User: The target is endoribonuclease YoeB from Cyanophyceae.

Target sequence: MGDEGDIQRQREAVFQPEFIEDLEYWVSKDRKMALRILKIVKEILRDPFEGIGKPEPLKYEYSGCWSRRINQEHRLVYLVSEDRIDFLKARYHYE

Starting minibinder: SLRAQIQDTKDIMKGHTAFLKLVKKVDEMQAALGPGAPGAKENEALHAELTEFGNKALVDLKRRLARLQKALAQ

A model of the two together, with the target as the first chain:
């Protein structure tokens, strides 16, 4: 019944330095955007392959990564591993 | 290996520590604005979200890191 029998399956979040810089930018410049990014982070941790922002797998140098649309100009880029998700970028559009 | 586990824990902690620094920045912005000013609700929401990310895992990660470092030193 305790936590020993219900090991969390949710992947751990790892925030890479560029993501942190991007988030700090949004906290300073557009707080609603920062809130949307954090909402998308929560949705990615719950289900990295389905949800808001049109999840799409990326190709070429970003193979293994996924993106979510923050708005028309900006994407959240993340890498999905078995036990963690690395959040790489939350500003500009990368393909 | 213990070294790989230590590095992984440090990487995760960097992200969570940075969230706590952002919480402090949001608090400073909120103190400058006051409760009813434009942007106050966004600051309150940001504070809550950043705190949730930063605090939930950071205590466990600090404990994990201390255990790993002690094991490596032995």
């Amino acid at each position: 019944m305790g936590d020993e029998g219900d090991i969390q399956r949710q992947r751990e979040a790892v925030f890479q330095p560029e993501f942190i810089e991007d988030l700090e930018y949004w906290v300073s410049k557009d707080r609603k955007m920062a809130l949307r990014i954090l909402k998308i982070v929560k949705e990615i941790l719950r289900d990295p392959f389905e949800g808001i922002g049109k999840p799409e797998p990326l190709k070429y140098e970003y193979s293994g990564c996924w993106s979510r649309r923050i708005n028309q100009e900006h994407r959240l880029v993340y890498l999905v591993s078995e036990d963690r998700i690395d959040f790489l970028k939350a500003r500009y559009h990368y393909e | 290996s213990l070294r790989a586990q230590i590095q992984d824990t440090k990487d995760i902690m960097k992200g969570h520590t940075a969230f706590l620094k952002l919480v402090k920045k949001v608090d400073e912005m909120q103190a400058a604005l006051g409760p009813g000013a434009p942007g106050a609700k966004e600051n309150e929401a940001l504070h809550a979200e950043l705190t949730e990310f930063g605090n939930k895992a950071l205590v466990d990660l600090k404990r994990r890191l201390a255990r790993l470092q002690k094991a490596l030193a032995q």

Expert: All structures and binding effects here come from computation, not measurement.

User: What does binder edit A18->I do? A18 rests against target I20.

Expert: It is predicted to be tolerated. Isoleucine still touches target I20, so its extra bulk apparently adds little. The starting design remains the template, meaning the best design so far.

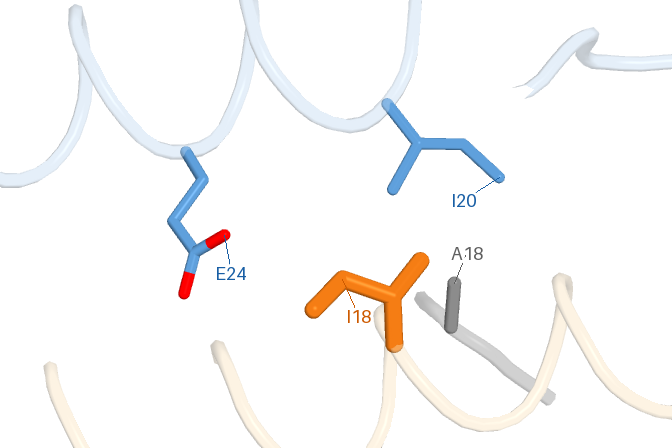
Binder A18->I beside target I20 and E24, with the old side chain gray, the new one orange and target residues blue. The close-ups each come from a single predicted structure, whose polar contacts are dashed; only those that persist from model to model count as bonds in the text.

User: What about V26->R with L50->K? V26 grazes target V27, and L50 contacts target L38.

Expert: Predicted affinity decreases sharply. No reliable binding pose emerges. Charges may suit these hydrophobic neighbors poorly, though neither edit can be blamed alone.

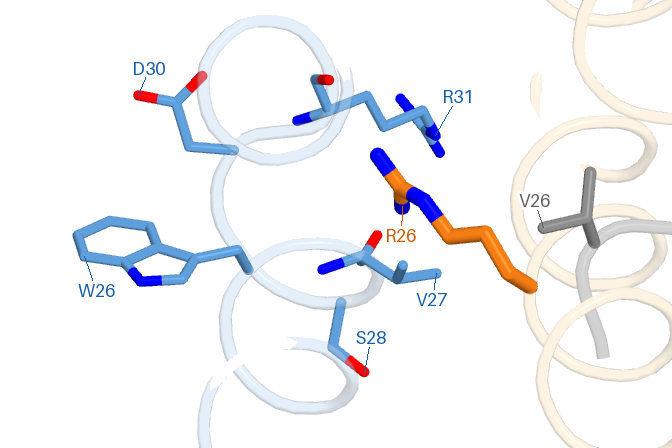
Binder V26->R, overlaid on the template's pose, near target W26, V27, S28, D30 and R31.

User: D8 forms a salt bridge with target R84. How does D8->E fare?

Expert: It is predicted to be advantageous, and E8 enters the template. The bridge persists, while binder L50 gains contact with target L23 and binder R64 pairs with target D83. Glutamate's longer reach may let the helices settle more comfortably.

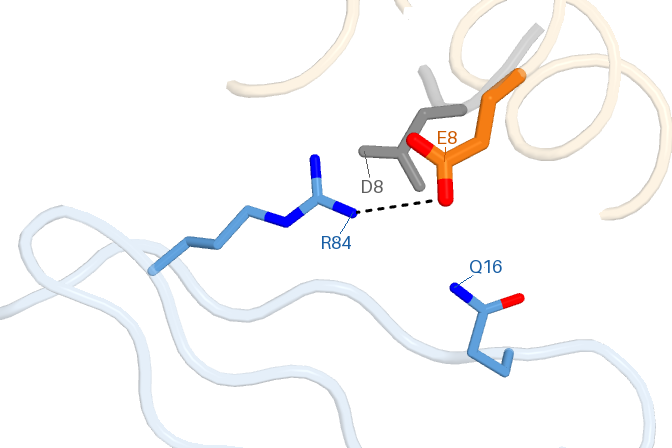
Binder D8->E near target Q16 and R84, with the old binder overlaid on the new pose.

User: And T17->I with A66->V? Neither original residue consistently touches the target.

Expert: The predicted effect is negative. The replacements make no steady contacts either. Binder N43 loses its packing against target R31, and binder R64 its bridge to target D83, but the contacts do not reveal why.

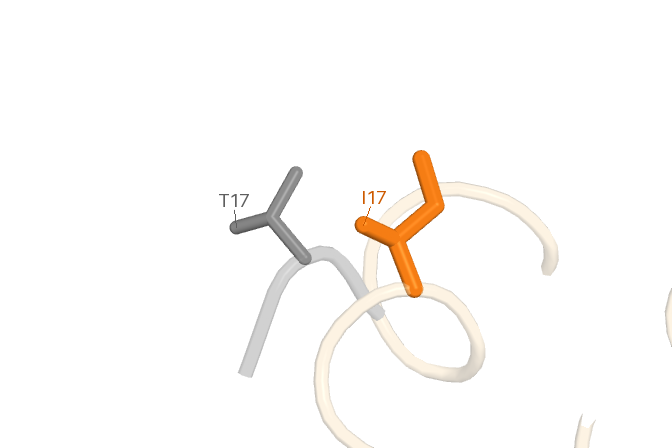
Binder T17->I, with no target residue near enough to draw.

User: L50 lies against target L23 and L38. What happens with L50->D?

Expert: This round brings a large predicted loss. The binder adopts a different pose, with D50 bridging to target K42. That ion pair probably cannot repay the lost hydrophobic packing.

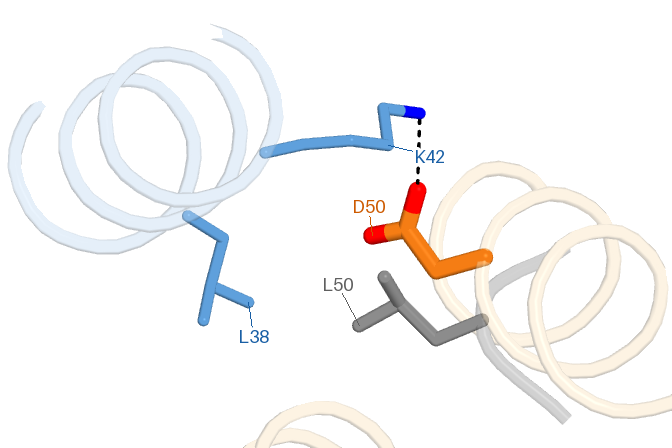
Binder L50->D near target L38 and K42, with the old binder overlaid on the new pose.

User: How about L33->A with F53->Y? L33 brushes target R31, and F53 contacts target F15, L38, V41 and K42.

Expert: Predicted affinity is essentially unchanged, so the template stays. A33 has no steady contact, while Y53 keeps all those partners except target K42. The retained aromatic ring likely does much the same job.

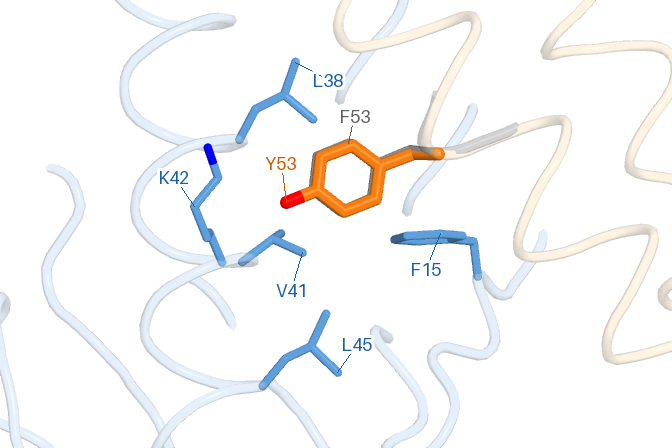
Binder F53->Y among target F15, L38, V41, K42 and L45.

User: What follows from L22->R with G39->W? L22 touches target L23, E24 and V27, while G39, in the binder's loop, skims target R31.

Expert: The pair is predicted to be severely damaging. R22 bridges to target E24 but gives up leucine's packing, and W39 hardly reaches target R31. Binder F19 also loses target F15, suggesting disrupted hydrophobic packing, though the edits' shares are unclear.

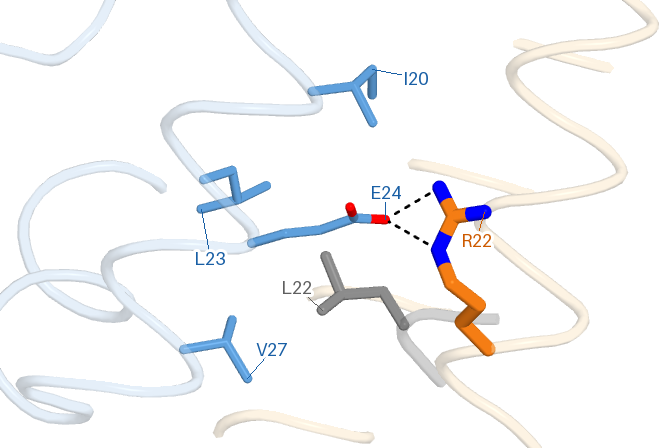
Binder L22->R beside target I20, L23, E24 and V27.

User: And F53->R with G54->L? F53 sits against target F15, L38, V41 and K42, while G54 has no steady partner.

Expert: Predicted affinity increases greatly, and both edits join the template. The pose shifts. R53 hydrogen-bonds to target Q10 and the R11 backbone, and lies against target Q10 and L45. L54 meets target F15. Binder H16 now hydrogen-bonds to the target's A13 backbone, and binder F19 gains target F19 and L23. Leucine may take over hydrophobic packing while arginine adds polar anchoring, but neither edit is isolated.

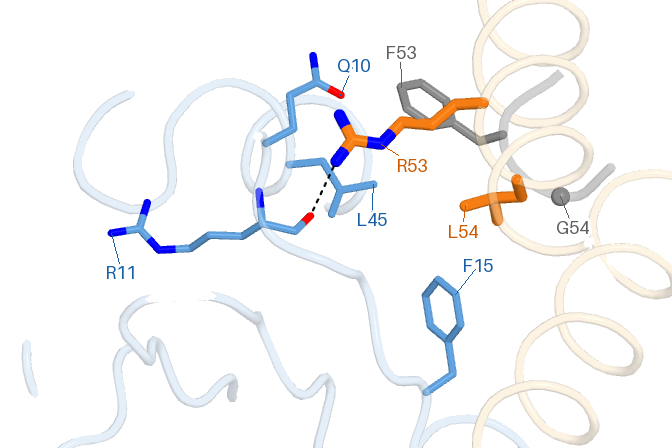
Binder F53->R and G54->L near target Q10, R11, F15 and L45, with the old binder overlaid on the new pose.

User: What about F19->Q with L22->K? Binder F19 nestles among target F15, F19, L23, L38 and V41, and L22 touches target L23, E24 and V27.

Expert: The predicted effect is strongly negative. The binder cannot be placed with confidence, plausibly because two polar replacements leave the target's hydrophobic patch poorly covered.

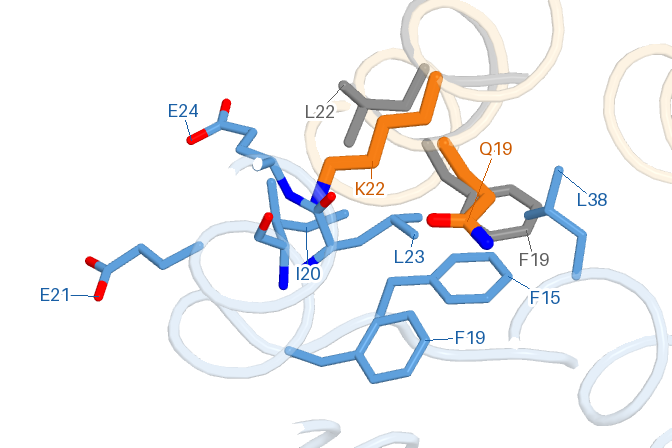
Binder F19->Q and L22->K, overlaid on the template's pose, near target F15, F19, I20, E21, L23, E24 and L38.

User: A18 still contacts target I20. What does A18->L do?

Expert: There is no clear predicted gain or loss, and A18 stays. Leucine meets the same partner, again suggesting that size matters little here.

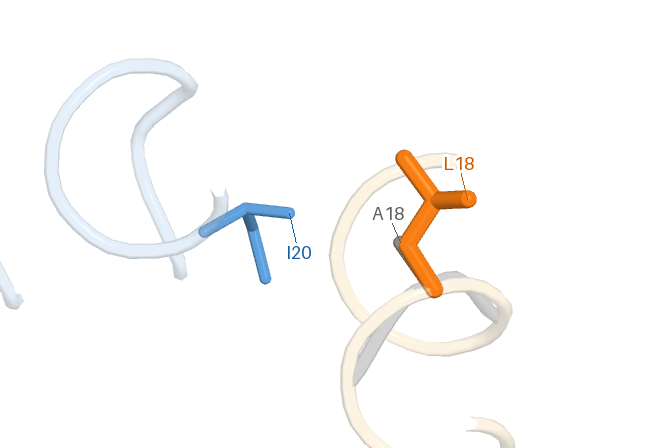
Binder A18->L beside target I20.

User: How do L22->S and E49->K fare together? L22 contacts target L23, E24 and V27, and E49 leans on target K42.

Expert: They are predicted to be tolerated, leaving the template unchanged. S22 keeps only target L23, and K49 still touches target K42. New contacts elsewhere, including binder V26 with target V27, may compensate.

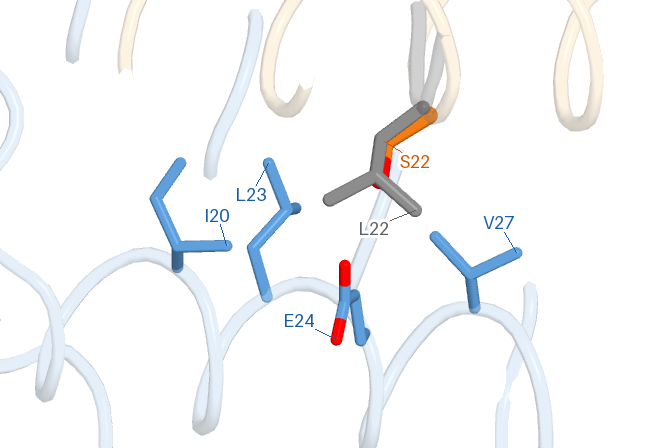
Binder L22->S near target I20, L23, E24 and V27.

User: And G15->F with L54->V? G15 lightly brushes target F15 and I20, and L54 rests on target F15.

Expert: Predicted affinity holds about level, and neither edit is kept. The new phenylalanine contacts target F15, P17 and I20, while V54 has no steady partner. Added and lost packing may cancel.

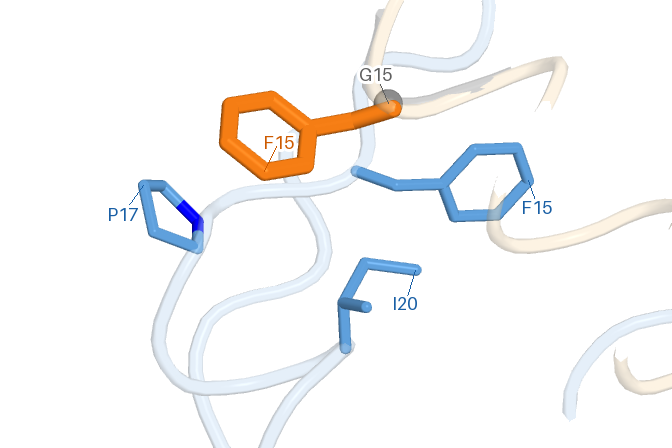
Binder G15->F beside target F15, P17 and I20.

User: What about F19->N with R53->E? Binder F19 occupies the hydrophobic patch, and R53 engages target Q10, R11 and L45.

Expert: The result is a large predicted loss. N19 retains only target F15, and E53 makes no lasting contact. Losing the aromatic packing and the hydrogen bonds could both contribute.

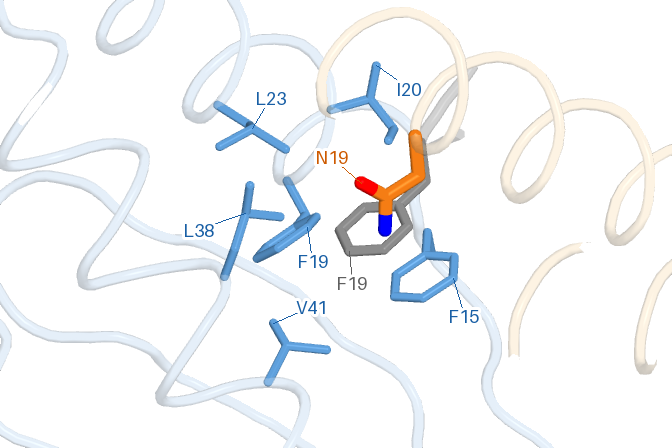
Binder F19->N among target F15, F19, I20, L23, L38 and V41.

User: E49 lies against target K42. What comes of E49->D?

Expert: The predicted effect is neutral, so E49 stays. Aspartate keeps the contact and adds a salt bridge to target K42, whose benefit may be offset by the cost of shedding water.

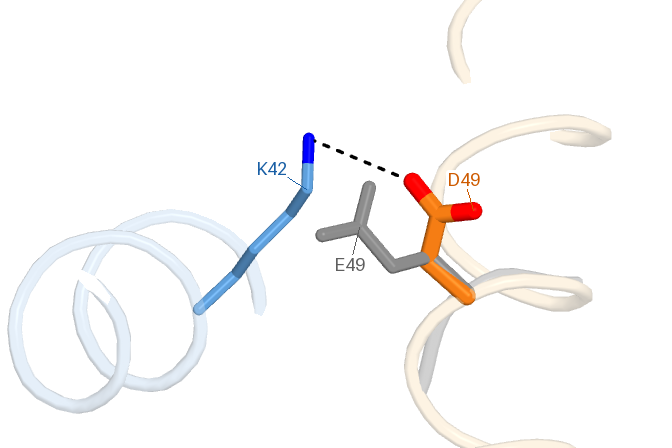
Binder E49->D beside target K42.

User: And E8->Q, where E8 pairs with target R84?

Expert: It is predicted to be tolerated, without displacing the template. Q8 has no steady contact, and binder R53 loses its packing against target Q10. The salt bridge seems dispensable in this pose.

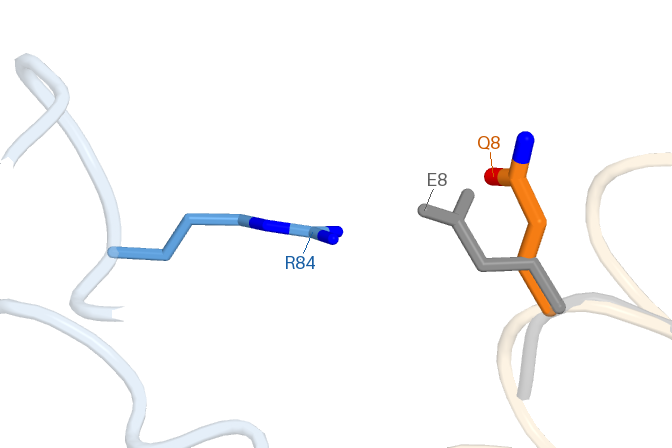
Binder E8->Q near target R84.

User: What happens with L22->A and L50->Y? L22 touches target L23, E24 and V27, and L50 touches target L38 and K42.

Expert: Predicted affinity barely moves, and the template stands. A22 keeps only target L23. Y50 contacts target L38, V41 and K42, hydrogen-bonding to the L38 and K42 backbones. Meanwhile, binder R53 loses its packing with target Q10 and its bond to target R11, so the changes may balance.

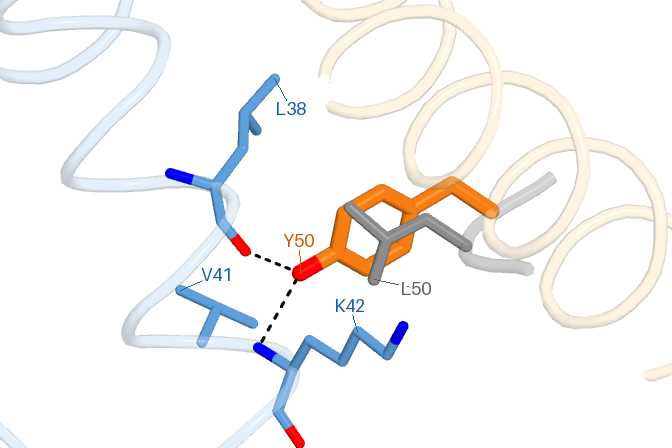
Binder L50->Y beside target L38, V41 and K42.

User: Which design is best overall, and what does this target want?

Expert: The best carries D8->E, F53->R and G54->L, a large predicted gain over the start, with a confidently modelled interface.

Final sequence: SLRAQIQETKDIMKGHTAFLKLVKKVDEMQAALGPGAPGAKENEALHAELTERLNKALVDLKRRLARLQKALAQ

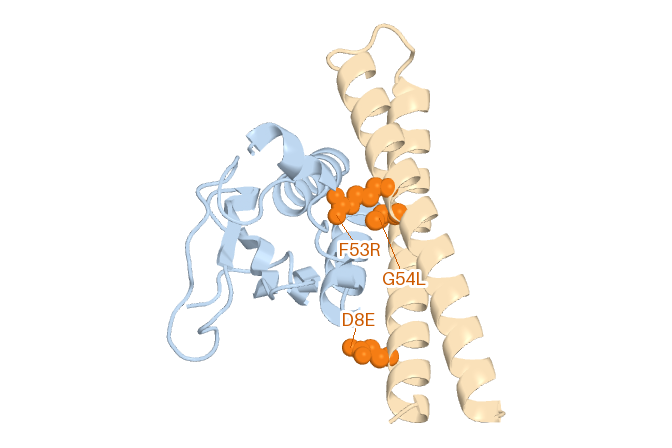
The whole final complex, with the target pale blue, the binder pale orange and side chains that differ from the start as orange spheres.

The predictions favor hydrophobic coverage of target F15, F19, L23, L38 and V41, centered on an aromatic residue at binder position 19. They also favor binder R53 and L54 as a pair, with arginine hydrogen-bonding to the target's Q10 and R11 loop and leucine covering target F15. Binder position 50 suits a bulky, uncharged side chain against target L38.

Around this core, binder H16 bonds to the target's A13 backbone, and binder E8 and R64 pair with target R84 and E12, respectively. Binder position 8 also accepts glutamine, and extra bulk at 18 or a salt bridge from 49 brings no predicted gain. Position 22 accepts leucine or, in the combinations tried, small residues.

The predictions argue against charge at binder position 50, polar replacements at 19 and long, positive side chains at 22, although the last two warnings rest only on paired edits.